# Minibinder edits against a Marinomonas YdhG-like protein

The target was a YdhG-like domain-containing protein from Marinomonas.

Target sequence: MHGKSTSVEASQTIDTPTIAGDEIEVTNYISEAAPEVRSDLSQLIGLIQLIAPEATLHLERGVPVFYLGQHWTFSVIAHQKRVSLIFDDFDIQDEGFSFRERLKKASFGDHCISFKKLNEGNLNVIAELLGKLKVDTLRKYPLQKKSIH

Starting binder: MLKEKIKKLLKEVDFPEEYKERYIKDIEEVSDEEGLKDYLEEIEVYPHIKGLDAEPLDRFVDEAKQLIELEKIKENQ

Predicted complex (target, then binder):
């Protein structure tokens, strides 16, 4: 394990700090969430990490926040009986309408969707939504390429 | 009514009108005080996602939460 990544990541010459502490704080956020929503919260965060592995995860203003590069893209909030996904835009009208029909039990607000229960049925739809939002975000705000290597 | 006070406060916030109209519509659909507090926390996050100046909306959220707490105190009287 030791020689593989850190050495290769000679990008260690990059002054960008590593924010490992934020992941611990998000883990605490999950463990402190209401028991009713803790599993759903963990599943939603895990799903975002799966769909957007290049995103960095932080705890900001008391909630988990995902960045694609320097762009704030996703946030999640645990309430007592529901979990909410906050995201940047619904730029695609038809797809936004389609997601409302496919997530009938969810509450849609401006730039947020709130769920009382997550299951395999709606997680598949949420994964599709997250994928489209990520692609749209990266089109608007491309990640900086590693030109050094 | 609590919702009407909160909607009145929101109309006065220095924030783009199209977002305020959507937030007001969402607030009208909220069924109870717990749901209202939940929604206020959600709209507090969005300006950071858009890179907008969040300070006017943050102040509004703080004021709205205070109104909710005051209404709870009055109910106990």

All structures and binding effects described here were computed, and none was measured in a laboratory.

## 1. D38E

As a result of D38E, predicted affinity was lost. D38, in the binder's third helix, had hydrogen-bonded to target H79 and rested against it. Glutamate kept the contact but not the bond, suggesting that its extra carbon misplaced the carboxylate.

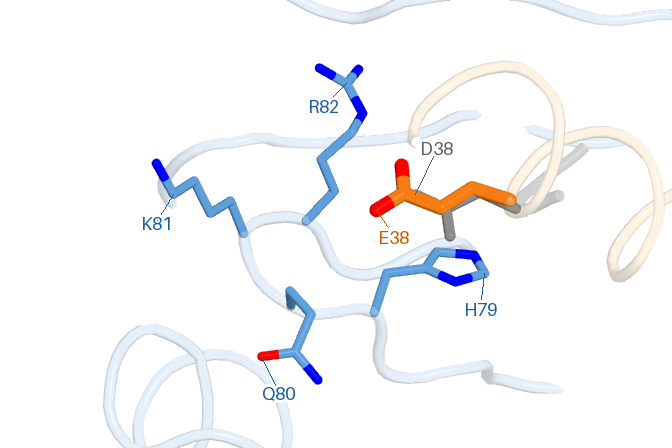
D38E near target H79 and R82, with the old side chain gray, the new one orange and target residues blue. These views use one predicted model apiece and draw its polar contacts as dashes; the text counts only contacts that most of the models share.

## 2. R22E/V45A

With R22E/V45A, modelled binding dropped sharply, and the binder could not be placed reliably. R22, in helix 2, had formed a salt bridge with target D110, while V45, in helix 3, lay against target I86. Either the charge reversal or the smaller hydrophobic side chain could have been responsible.

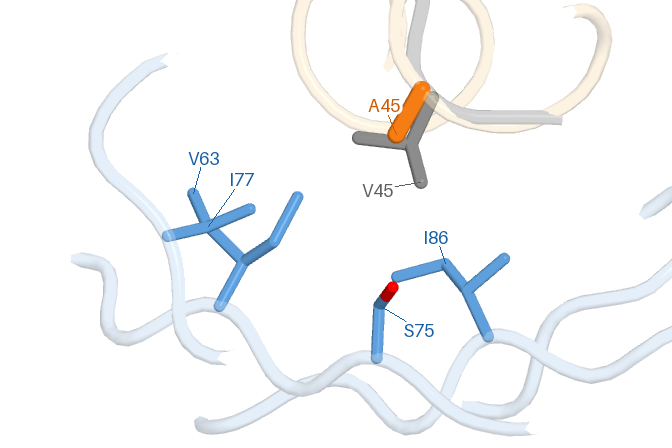
V45A laid onto the parent's pose, near target I77 and I86.

## 3. Y39R

Predicted binding for the Y39R variant was stronger than for the parent sequence. In helix 3, tyrosine had only grazed target C112. Arginine packed against it and hydrogen-bonded to target S107 and the F108 backbone, probably helped by its reach and its several donor groups. Y39R joined the parent sequence.

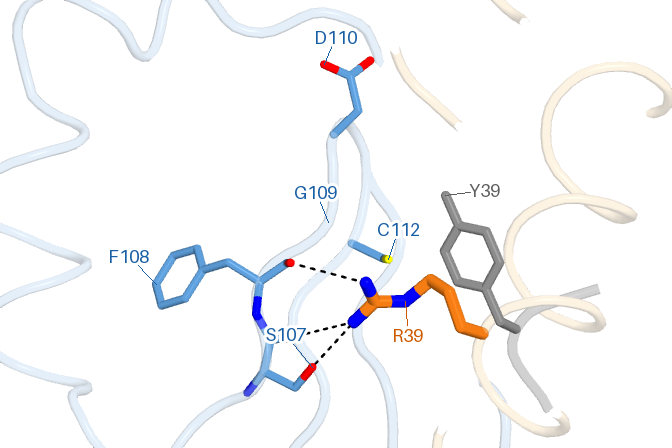
Y39R beside target S107, F108 and C112.

## 4. E42R

Once E42R was introduced, the design became a much weaker predicted binder, with no dependable pose. E42, in helix 3, had hydrogen-bonded to target H79 and S84 and touched I86 and C112. A long, positive side chain was presumably a poor substitute for a carboxylate accepting hydrogen bonds there.

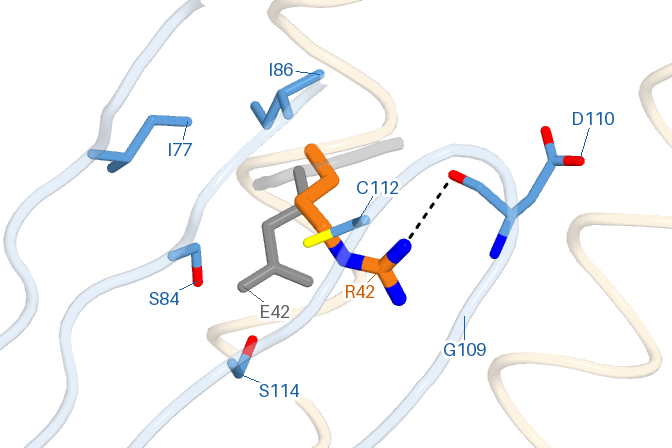
E42R with target S84, I86 and C112.

## 5. E41Q/E42R

Variant E41Q/E42R showed a large loss in computed affinity, again without a settled pose. Both binder glutamates had hydrogen-bonded to target H79. Since E42R alone had done similar damage, this said little about Q41, except that it offered no rescue.

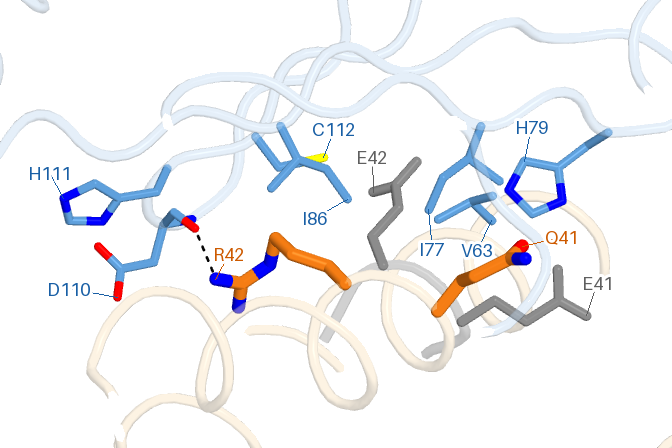
E41Q/E42R with target I77, H79 and I86.

## 6. D26Y

D26Y was worth a look because it severely impaired predicted binding. D26, in helix 2, had sat against target G109 and D110 and hydrogen-bonded to the D110 backbone. Tyrosine kept the bond but lost the packing, and binder R39 left target C112. The ring may have been too bulky to sit so near the target's main chain.

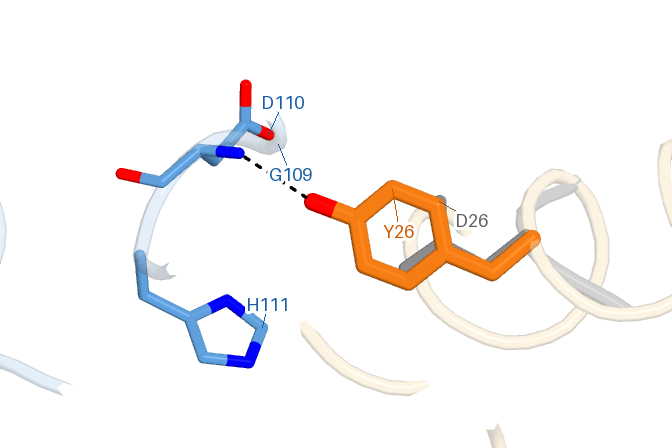
D26Y near target G109 and D110, with the old binder laid onto the new pose.

## 7. K50D

As a result of K50D, predicted affinity fell steeply and the pose became uncertain. K50, in helix 3, had leaned on target W72 and formed a salt bridge with target D88. Aspartate probably turned that attraction into repulsion.

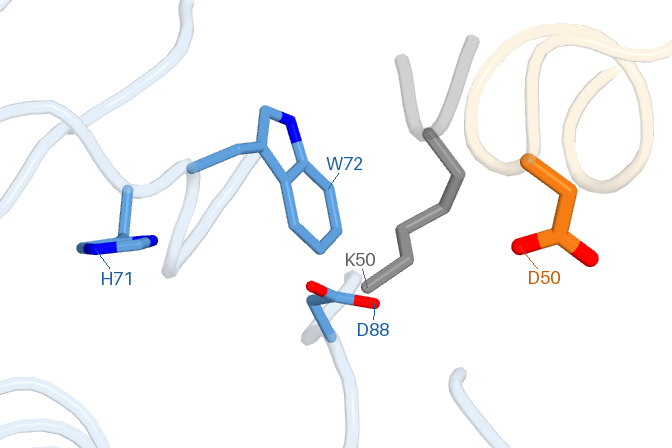
K50D near target W72 and D88.

## 8. K50Y

With K50Y, modelled binding held about steady. Tyrosine gave up the salt bridge to target D88 but packed against and hydrogen-bonded to target H111, while neighbouring binder residues exchanged some contacts. Position 50 therefore seemed to tolerate losing its positive charge when other contacts compensated. The parent sequence kept K50.

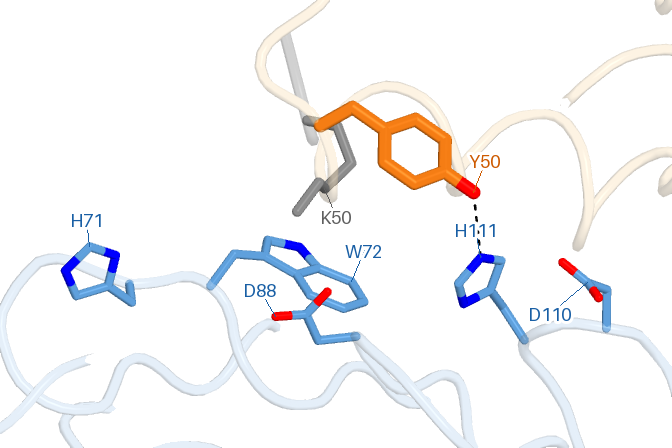
K50Y with target W72, D88 and H111.

## 9. R39E

Predicted binding for the R39E variant was far weaker than for the parent sequence, and no reliable pose emerged. Glutamate is shorter than arginine and cannot donate hydrogen bonds as R39 had to target S107 and the F108 backbone. Its charge may also have been unwelcome near target D110.

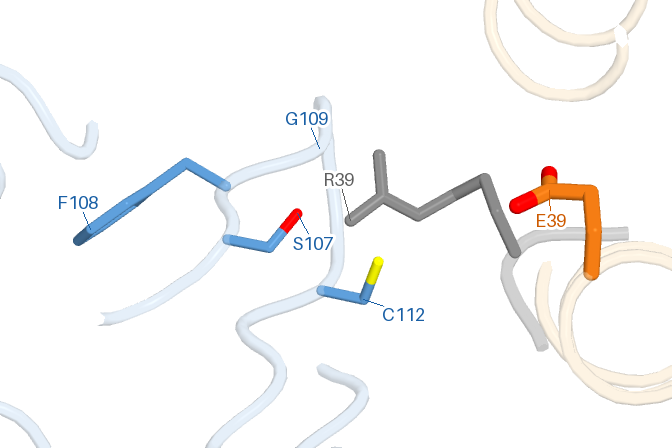
R39E beside target S107, F108 and C112.

## 10. D38E/E41F

Once D38E/E41F was introduced, the design became a much weaker binder in the model. E38 gained a salt bridge to target R82 and a hydrogen bond to target S114, and F41 rested on target H79. However, binder positions 38, 41 and 42 all lost their hydrogen bonds to H79, which may have outweighed the gains. The drop exceeded that for D38E alone, suggesting that phenylalanine added to the cost.

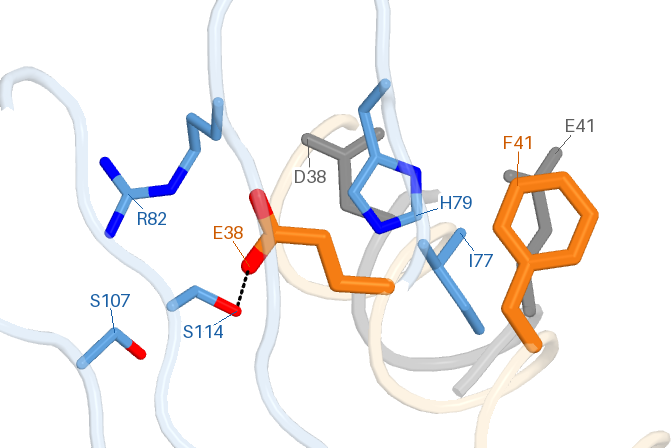
D38E/E41F with target H79, R82 and S114.

## 11. D38L

Variant D38L showed a large loss in predicted affinity. Leucine could not hydrogen-bond to target H79 and lay against target S107 instead. Binder R22 lost its salt bridge to target D110, and binder D26 came close to that like charge. Together with D38E, this suggested that a short acid suited position 38.

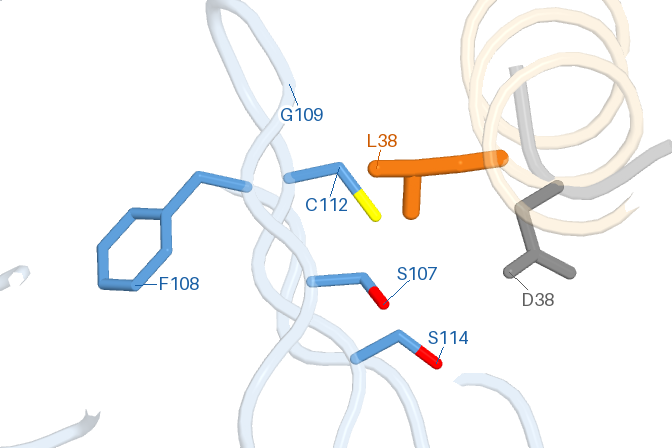
D38L near target S107 and S114, with the old binder laid onto the new pose.

## 12. D26K

D26K merited a look because it greatly weakened modelled binding. Lysine formed a salt bridge with target D110, but lost the backbone hydrogen bond and approached the positive target R100. The pose shifted, taking binder D38 away from target H79. Like tyrosine, lysine may have been too large for this position.

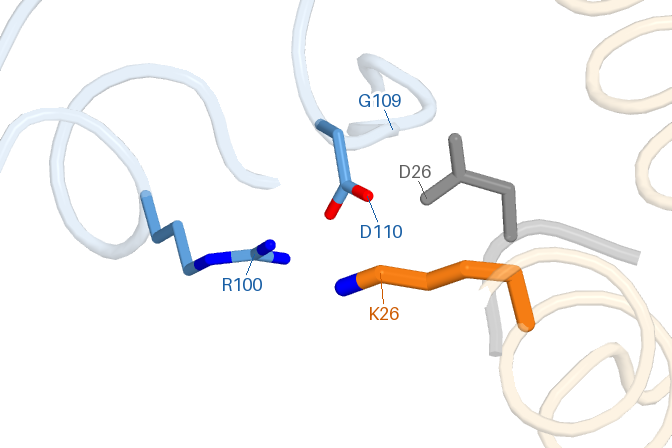
D26K with target R100, G109 and D110.

## 13. I49L

As a result of I49L, predicted affinity was gained. In the parent sequence, I49 of helix 3 had touched only target W72. Leucine also reached target V65, and its backbone hydrogen-bonded to W72. Branching farther from the main chain probably fitted this hydrophobic patch better. I49L was carried forward alongside Y39R.

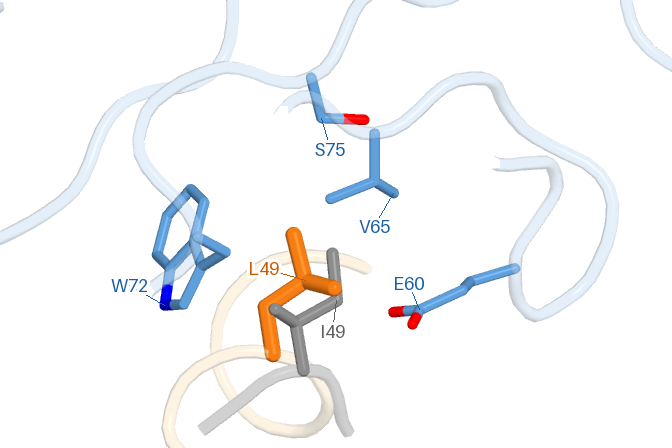
I49L against target V65 and W72.

## 14. E34Y

With E34Y, binding stayed about level, according to the model. E34, in helix 3, had rested against target K81. Tyrosine kept that contact, hydrogen-bonded to the K81 backbone and reached target R82. The contacts did not explain why these additions brought no benefit, and the parent sequence retained E34.

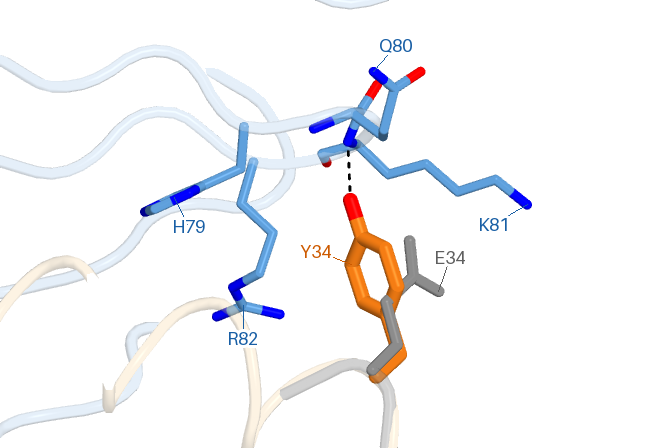
E34Y beside target K81 and R82.

## 15. R22L/Y46D

Predicted binding for the R22L/Y46D variant was far below that of the parent sequence, with no trustworthy pose. Leucine could not replace binder R22's salt bridge to target D110. Y46, in helix 3, had packed against target W72, I86 and H111 and hydrogen-bonded to D88, D89 and H111. Aspartate removed the ring and probably brought negative charge near those acids, but the effects of the two edits could not be separated.

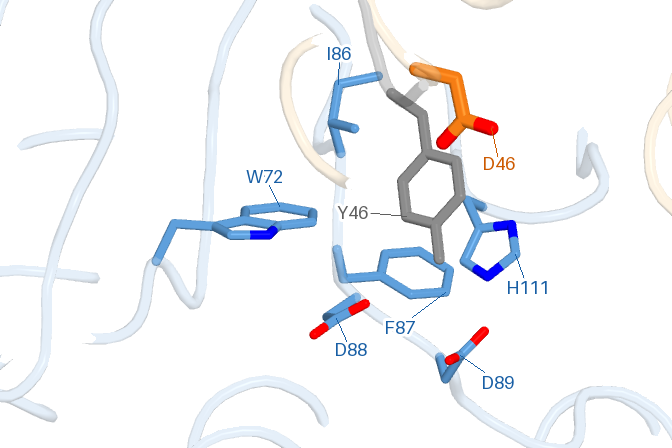
Y46D laid onto the parent's pose, among target W72, I86, D88, D89 and H111.

## 16. E42K

Once E42K was introduced, the design became a much weaker predicted binder. Lysine still touched target I86 and C112, but traded the hydrogen bonds to target H79 and S84 for a salt bridge and a backbone hydrogen bond with target D110. Binder E41 also lost its bond to H79. As with arginine, a positive side chain seemed unable to do the acid's job.

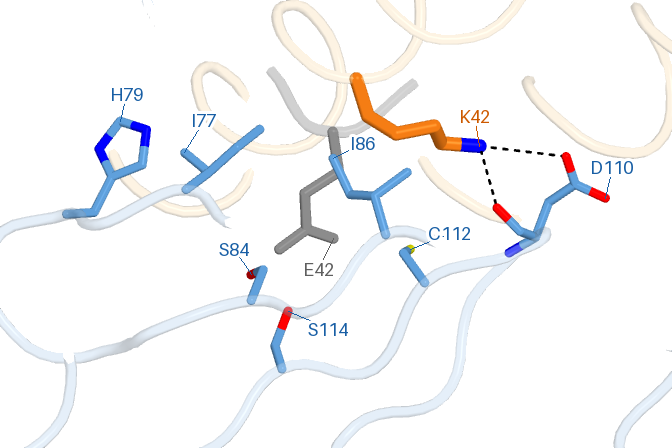
E42K with target H79, S84 and D110.

## 17. E42D/E44Q

Variant E42D/E44Q showed a gain in predicted affinity. D42 kept the hydrogen bonds to target H79 and S84, added one to target S114 and still packed against I86 and C112. Position 44, also in helix 3, had no lasting target contact just before or after the change. The shorter acid was thus the likelier cause, although neither edit was tested alone. Both were kept.

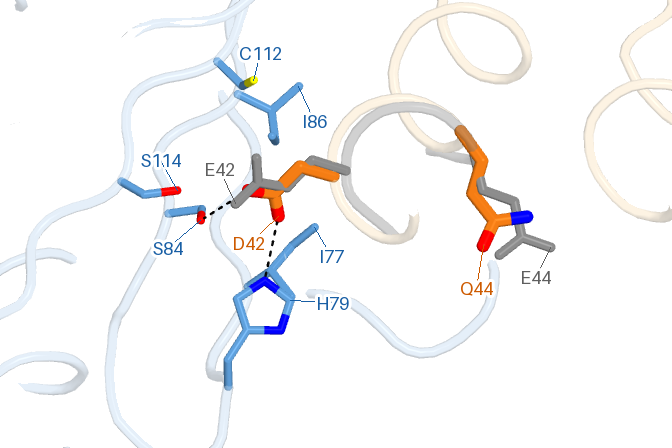
E42D/E44Q with target H79, S84 and S114.

## What the predictions favored

The best design, Y39R/E42D/E44Q/I49L, had a confidently modelled interface and was predicted to bind far better than the starting binder.

Final binder: MLKEKIKKLLKEVDFPEEYKERYIKDIEEVSDEEGLKDRLEDIQVYPHLKGLDAEPLDRFVDEAKQLIELEKIKENQ

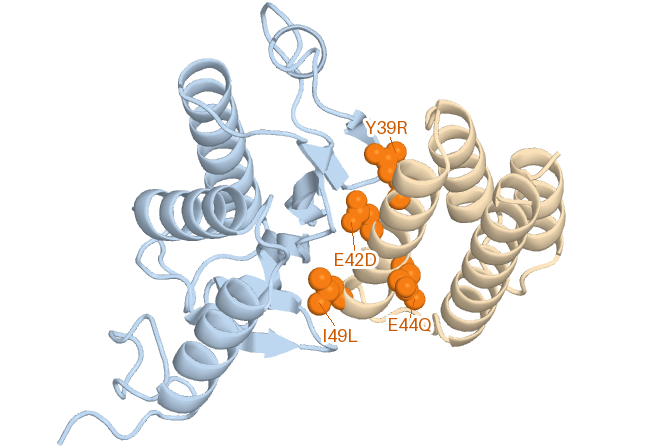
The final complex, with the target pale blue, the binder pale orange and side chains that differ from the start shown as orange spheres.

Binder helix 3 carried most of the interface. The predictions favored acids at binder positions 38, 41 and 42, facing target H79, R82, S84 and S114, with aspartate at 38 and probably at 42. They also favored arginine at 39, reaching target S107 and the F108 backbone, and leucine at 49, against target V65 and W72. Position 50 accepted either lysine near target D88 or tyrosine against target H111.

In helix 2, the small D26 suited the target surface at G109 and D110. Binder R22 paired with target D110, while binder V45 and Y46 covered target I77, I86, W72 and H111. These three seemed worth preserving, though they were only changed in double edits. Binder H48 and D58 engaged target R61 and went untested.

The predictions argued against positive charge at binder position 42, acids at 39 or 50, larger side chains at 26 or 38, and phenylalanine at 41 alongside E38. A new salt bridge did not make up for disrupting the hydrogen bonds around target H79.